The starting design is a nanobody of 124 residues that sits against a patch of helix and loop on a DUF1902 domain-containing protein from a Chloroflexota bacterium. Every complex described here is a computed model, and every outcome a prediction drawn from it rather than a measurement.

Target sequence: MIEVTATPEASGWTCHVNVEDAGRTVSEHIVRATTQDLESLSPGARVEDLVRRSFEFLLERESPQSILRTFTLADISLYFPEYASVIGRK

Starting nanobody: QVQLQESGGGLVQAGESLRLSCAASGGTSSIKVMGWFRQAPGKEREFVASIYWKNGNTYAMDFVKGRFTISRDNSKNTLYLQMNSLKPEDTAVYYCAASTFLLVGPGEEGFAYWGQGTQVTVSS

Modelled complex:
Amino acid sequence: MIEVTATPEASGWTCHVNVEDAGRTVSEHIVRATTQDLESLSPGARVEDLVRRSFEFLLERESPQSILRTFTLADISLYFPEYASVIGRK
Amino acid sequence: QVQLQESGGGLVQAGESLRLSCAASGGTSSIKVMGWFRQAPGKEREFVASIYWKNGNTYAMDFVKGRFTISRDNSKNTLYLQMNSLKPEDTAVYYCAASTFLLVGPGEEGFAYWGQGTQVTVSS
């Protein structure tokens, strides 16, 4: 289970992400997302939903322990060129 | 513990090519990202390119796109940097770096393991 709590900032959000398994915290992350990230990746969505879906994408590919604790949403595209198209599907 | 050893540096003339290698050893199954940085005399160390070890996806800075190609050989735990059309401004010590975390950005703060560096000198 992936819980996301977003805190608004001047040009985006700081998102606290808690990855849980069987009620236990497996990992925690701080994800920065800009307003531009949201508009380009998932227009009209809540940032919490975008970040949650982004973690689902990452966890299909890597363990939670291998994901950097603090990163920006844009960093995902550096390593996964398909990320934007996958996240944009309905 | 991950250990990195660069090789392949040297003195070349402008327009020539070099291929750098970086052999990784120790704990290599934990490596998620490897990359190249460079440091010119009197300048800060700067990111050149990185590769996601699992799938081979790469990222490179615009100033080297079209001239430098990062690649890897999984079977040898070796990272490469093919440098073509070299210019005097490419003169630097080139460093191999590794991270055990995915999503490290193009800054050195995300990379925990470093080689000793290999000198590349490009004369005009």

Residues are numbered sequentially along each chain, not by an antibody scheme. In the binder's CDR3, Phe101 lies over target Ser66 and Leu68, while Leu102 hydrogen-bonds to both, backbone to backbone. Binder Leu103 meets target Leu58, Phe71 and Ile76, and binder Val104 leans on target Leu68. From CDR1, Lys32 forms a salt bridge with target Glu62, and Val33 touches target Tyr79. CDR2 adds hydrogen bonds from Tyr52, Lys54 and Asn57. This design is the first incumbent, the best so far, from which variants are made and against which they are judged.

The CDR3 mutation p.Phe101Gly lowers predicted affinity. The phenyl ring covers target Ser66 and Leu68, which glycine hardly reaches. Lost surface contact is the likely cost, perhaps along with a more flexible loop.

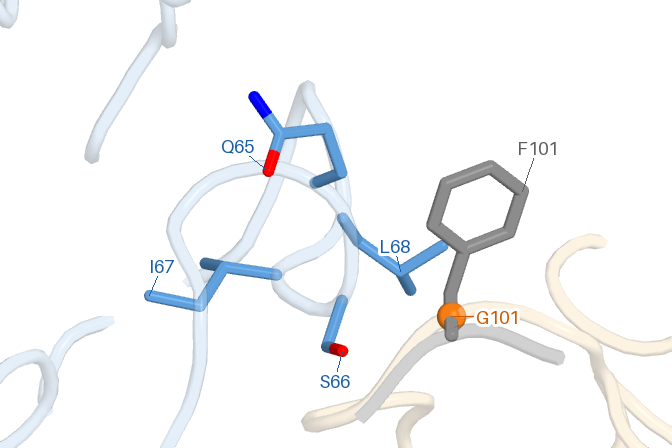
Binder p.Phe101Gly beside target Ser66 and Leu68, with the old side chain gray, the new residue orange and the target's residues blue. Each close-up shows one of several predicted models, with close polar atoms joined by dashes; some don't hold up in repeat predictions, and the text doesn't count them.

Combining p.Tyr52Pro in CDR2 with p.Phe101Tyr and p.Val104Gln in CDR3 makes binding far less likely, by the model. No reliable placement emerges for this variant. Proline cannot reproduce the hydrogen bond from binder Tyr52 to target Glu62, and has no aromatic ring to offer target Tyr79 and Phe80. The other mutations add polar groups near target Leu68, so any of them may contribute.

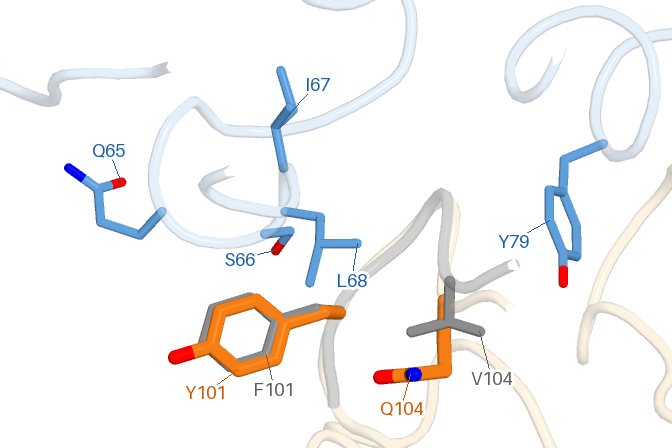
Mutations p.Phe101Tyr and p.Val104Gln with target Ser66, Leu68 and Tyr79.

With p.Val33Thr, p.Lys54Arg and p.Phe101Leu, one in each CDR, predicted affinity is lower. Threonine still touches target Tyr79, and leucine still meets target Ser66 and Leu68. Arginine keeps the hydrogen bond to the backbone of target Arg61 and adds a salt bridge with Glu62. These contacts do not explain the decline.

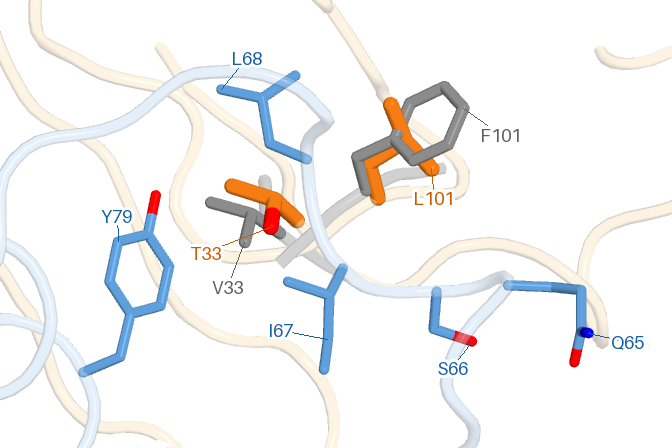
Mutations p.Phe101Leu and p.Val33Thr with target Ser66, Leu68 and Tyr79.

The variant p.Phe101Asn is less likely to bind, by the model. Asparagine stays against target Leu68 but gives up Ser66. A small polar amide seems a poor substitute for a broad ring on this surface.

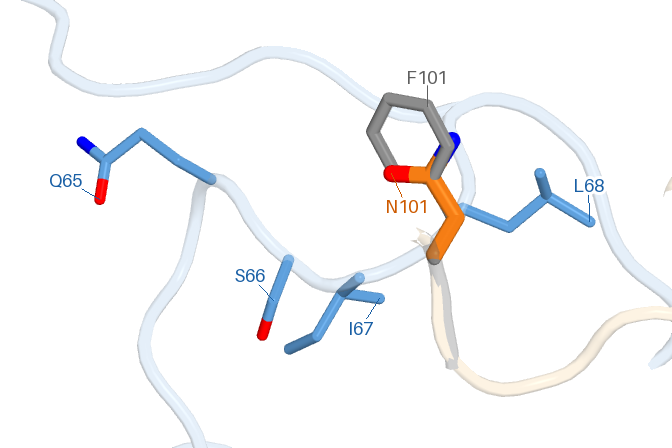
Mutation p.Phe101Asn beside the target segment from Gln65 to Leu68.

Together, p.Val33Phe, p.Phe101Thr and p.Val104His give a far lower predicted affinity. The modelled complex is too uncertain for new contacts to be read. Rings replace the compact valines beside target Tyr79 and Leu68 while the ring at binder position 101 disappears, so both crowding and lost contact are plausible.

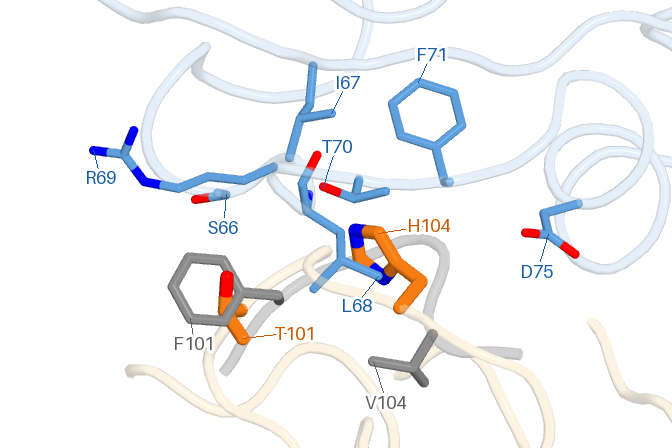
Mutations p.Val104His and p.Phe101Thr, laid onto the incumbent's pose, near target Ser66, Leu68, Phe71 and Asp75.

For p.Leu103Phe in CDR3, predicted affinity is lower. The ring keeps leucine's partners, target Leu58, Phe71 and Ile76, and also reaches Ile67, Asp75, Tyr79 and Phe80. However, binder Leu102 loses its backbone hydrogen bond with target Leu68 and its contact with Tyr79, and binder Val104 parts from target Leu68. The larger side chain appears to gain its contacts by unseating the rest of the loop.

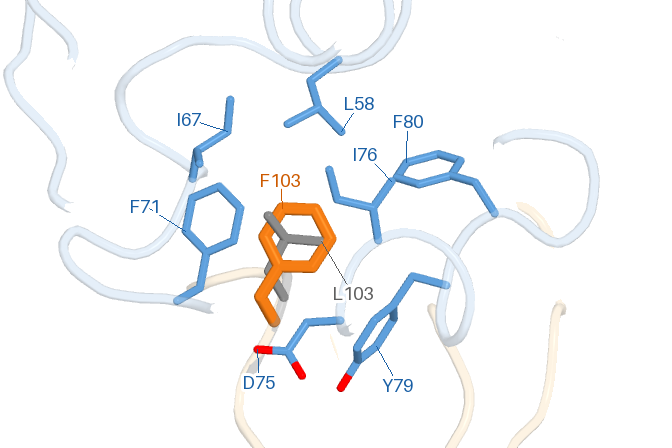
Mutation p.Leu103Phe among target Leu58, Ile67, Phe71, Ile76 and Phe80.

At the same position, p.Leu103Tyr leaves the nanobody far less likely to bind, by the model. Its position on the target cannot be assigned with confidence. Tyrosine presumably brings phenylalanine's bulk together with a hydroxyl that is costly to bury among nonpolar side chains.

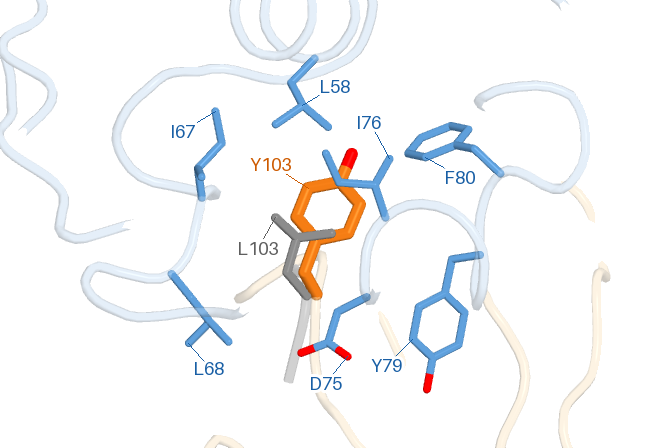
Mutation p.Leu103Tyr with target Leu58, Ile67, Ile76 and Tyr79.

The neighbouring mutation p.Leu102Ile raises predicted affinity. Isoleucine preserves the backbone hydrogen bonds with target Ser66 and Leu68 and the contacts with Glu62 and Phe80, while trading Tyr79 for Ile67. Binder Asn57 loses its hydrogen bond to the backbone of target Tyr79. Branching closer to the main chain may fit this site better and favor the extended shape needed for backbone pairing. This variant becomes the incumbent.

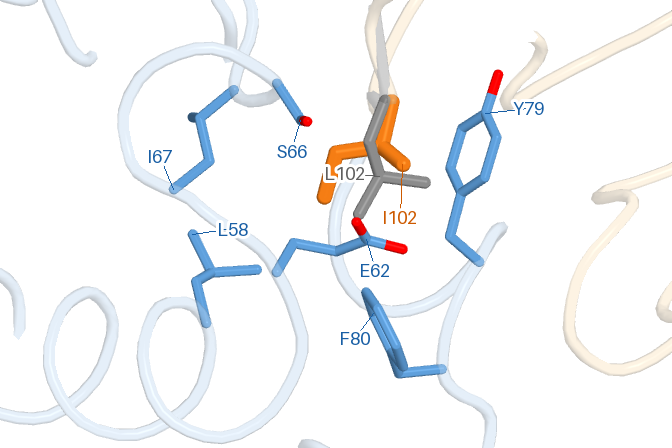
Mutation p.Leu102Ile among target Glu62, Ser66, Ile67, Tyr79 and Phe80.

With p.Ile102Arg, predicted affinity is far lower. The model finds no dependable arrangement of the two proteins. Although target Glu62 offers an opposite charge nearby, a long, charged side chain probably suits the space beside target Ile67 and Phe80 poorly.

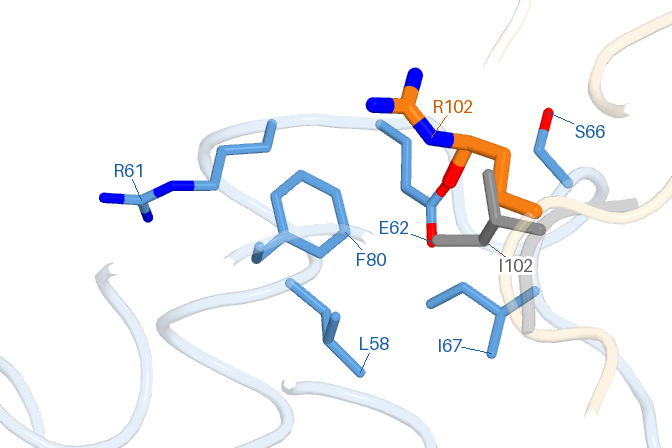
Mutation p.Ile102Arg with target Arg61, Glu62, Ile67 and Phe80.

The variant p.Ile102Tyr is also far less likely to bind, by the model. Its placement is unresolved, so the cause can only be inferred: a rigid phenol may not fit where isoleucine does while the two backbones stay paired.

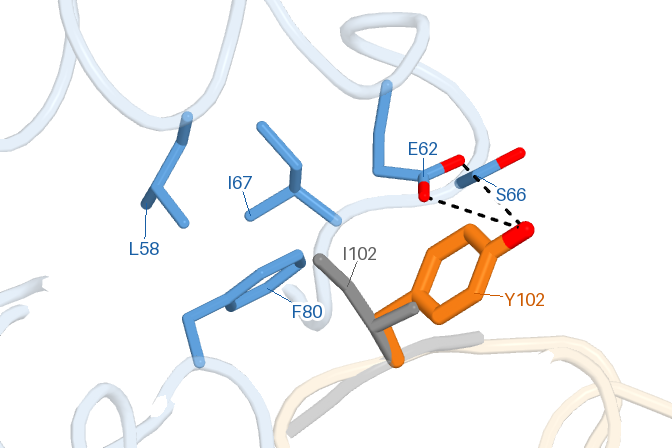
Mutation p.Ile102Tyr with target Leu58, Glu62, Ile67 and Phe80.

Made alone, the CDR1 mutation p.Val33Thr gives a higher predicted affinity. Threonine has nearly valine's shape and keeps the contact with target Tyr79, but its hydroxyl allows a hydrogen bond to that residue as well. The backbone of binder Leu103 also gains a hydrogen bond to target Tyr79, and binder Tyr52 settles against target Glu62. The same mutation was part of an earlier losing combination, which shows how little a group reveals about one member. Thr33 joins Ile102 in the incumbent.

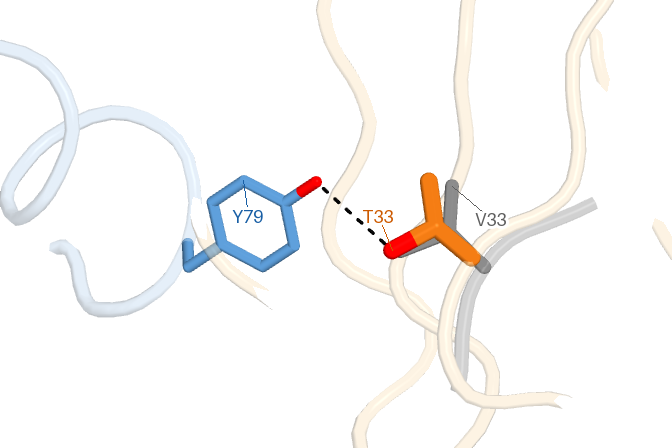
Mutation p.Val33Thr beside target Tyr79.

A variant carrying p.Thr33Ser in CDR1 with p.Val104Ile and p.Gly105Asn in CDR3 has a far lower predicted affinity. Serine only grazes target Tyr79, without threonine's hydrogen bond. Isoleucine loses valine's close contact with target Leu68 and its backbone bond to Tyr79, while asparagine, like glycine, scarcely meets target Asp75. Binder Asn57 switches backbone partners, from target Leu78 to Tyr79, and binder Ile102 loses its backbone bond with target Leu68. The interface seems to loosen broadly, with no single mutation identifiable as the cause.

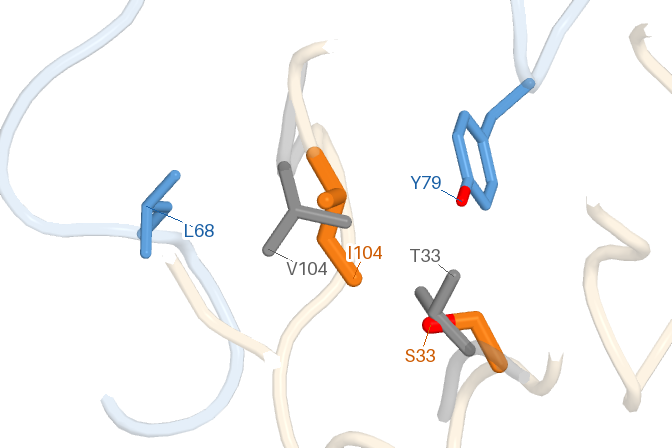
Mutations p.Val104Ile and p.Thr33Ser with target Leu68 and Tyr79.

By the model, p.Leu103Ile makes binding less likely. Isoleucine retains target Phe71, Asp75, Ile76 and Tyr79 as neighbours, but the contact with Leu58 and the backbone hydrogen bond to Tyr79 disappear. Binder Tyr52 also eases away from target Glu62. The exchange that helps at position 102 thus hurts next door, perhaps because leucine's more distant branch is needed to reach target Leu58.

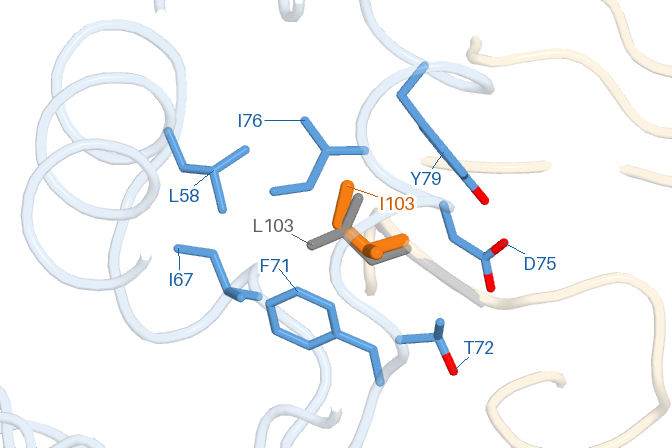
Mutation p.Leu103Ile among target Leu58, Phe71, Ile76 and Tyr79.

Combining p.Asn57Ser and p.Tyr59Ile in CDR2 with p.Val104Leu in CDR3 makes binding more likely, by the model. In the incumbent, Asn57 bonds to the backbone of target Leu78; serine bonds to that of Tyr79 instead and no longer touches Pro81. Binder Ile59 keeps the contact with target Leu78, and binder Leu104 keeps valine's interactions with target Leu68 and Tyr79. Some contacts lapse, including the backbone bond from binder Leu103 to target Tyr79. The gain has no obvious source in the contacts and cannot be assigned to one mutation. All three are carried forward.

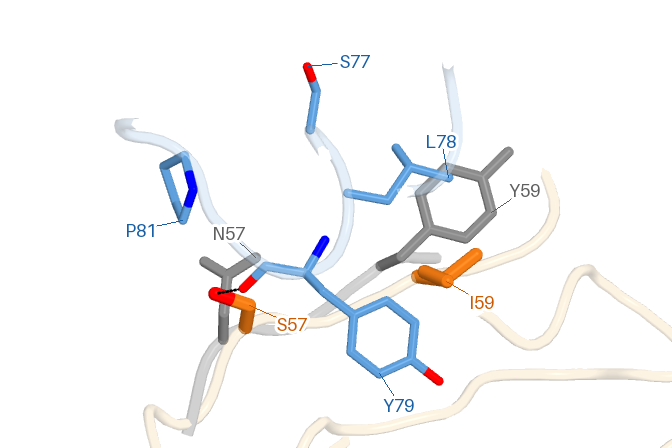
Mutations p.Asn57Ser and p.Tyr59Ile with target Leu78, Tyr79 and Pro81.

When p.Asn55Thr in CDR2 accompanies p.Phe101Pro and p.Leu104Tyr, predicted affinity is far lower. No trustworthy complex results. In the incumbent, Asn55 bonds to the backbone of target Tyr79, and Phe101 spans target Ser66, Ile67 and Leu68. Losing these interactions, constraining CDR3 with proline or crowding target Leu68 with tyrosine could each be responsible.

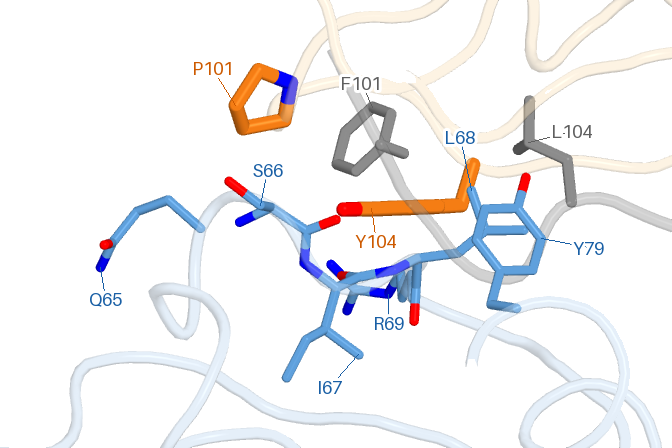
Mutations p.Leu104Tyr and p.Phe101Pro, laid onto the incumbent's pose, near target Ser66, Ile67, Leu68 and Tyr79.

The combination of p.Lys54Arg, p.Ile102Trp and p.Leu103Phe is far less likely to bind, by the model. The nanobody finds no convincing seat. Large rings replace adjacent aliphatic side chains at the centre of the interface, and overfilling would agree with the earlier single mutations there, although the arginine's share is unknown.

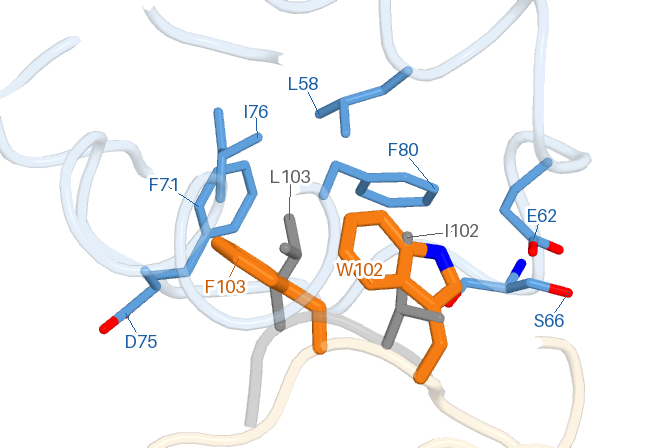
Mutations p.Ile102Trp and p.Leu103Phe with target Leu58, Glu62, Phe71, Ile76 and Phe80.

The best design overall carries p.Val33Thr, p.Asn57Ser, p.Tyr59Ile, p.Leu102Ile and p.Val104Leu. Its predicted affinity is far higher than that of the starting design, and its interface is modelled with confidence.

Final nanobody: QVQLQESGGGLVQAGESLRLSCAASGGTSSIKTMGWFRQAPGKEREFVASIYWKNGSTIAMDFVKGRFTISRDNSKNTLYLQMNSLKPEDTAVYYCAASTFILLGPGEEGFAYWGQGTQVTVSS

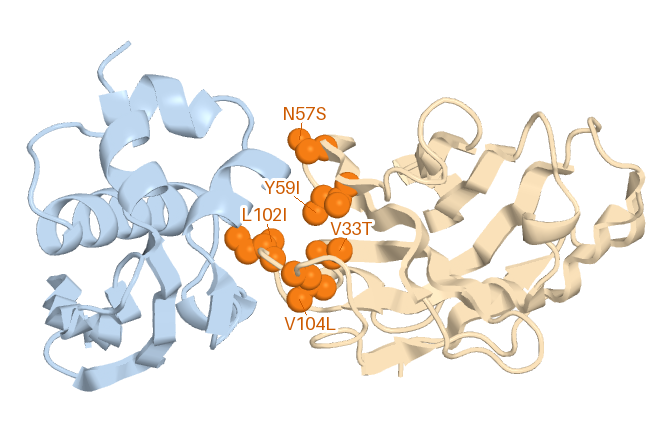
The whole final complex, with the target pale blue, the binder pale orange and the side chains that differ from the start as orange spheres.

Against this target, the predictions favor a CDR3 that pairs its backbone with target Ser66 and Leu68 and presents closely fitted nonpolar side chains. That means phenylalanine at binder position 101 to cover this segment, isoleucine at 102 against target Ile67 and Phe80, and leucine at 103 reaching target Leu58, Phe71 and Ile76. Leucine or valine serves at binder position 104, beside target Leu68.

Around that core, they favor threonine at binder position 33, hydrogen-bonded to target Tyr79. The best model also keeps binder Lys32 and Tyr52 on target Glu62, binder Lys54 on the backbone of target Arg61, small polar residues at 55 and 57 on the backbone of target Tyr79, and a nonpolar residue at 59 on target Leu78. The predictions argue against removing the ring at binder position 101, placing charge or aromatic bulk at 102, and putting a ring or an earlier branch at 103. Extra side-chain contact is not favored when it costs the backbone pairing.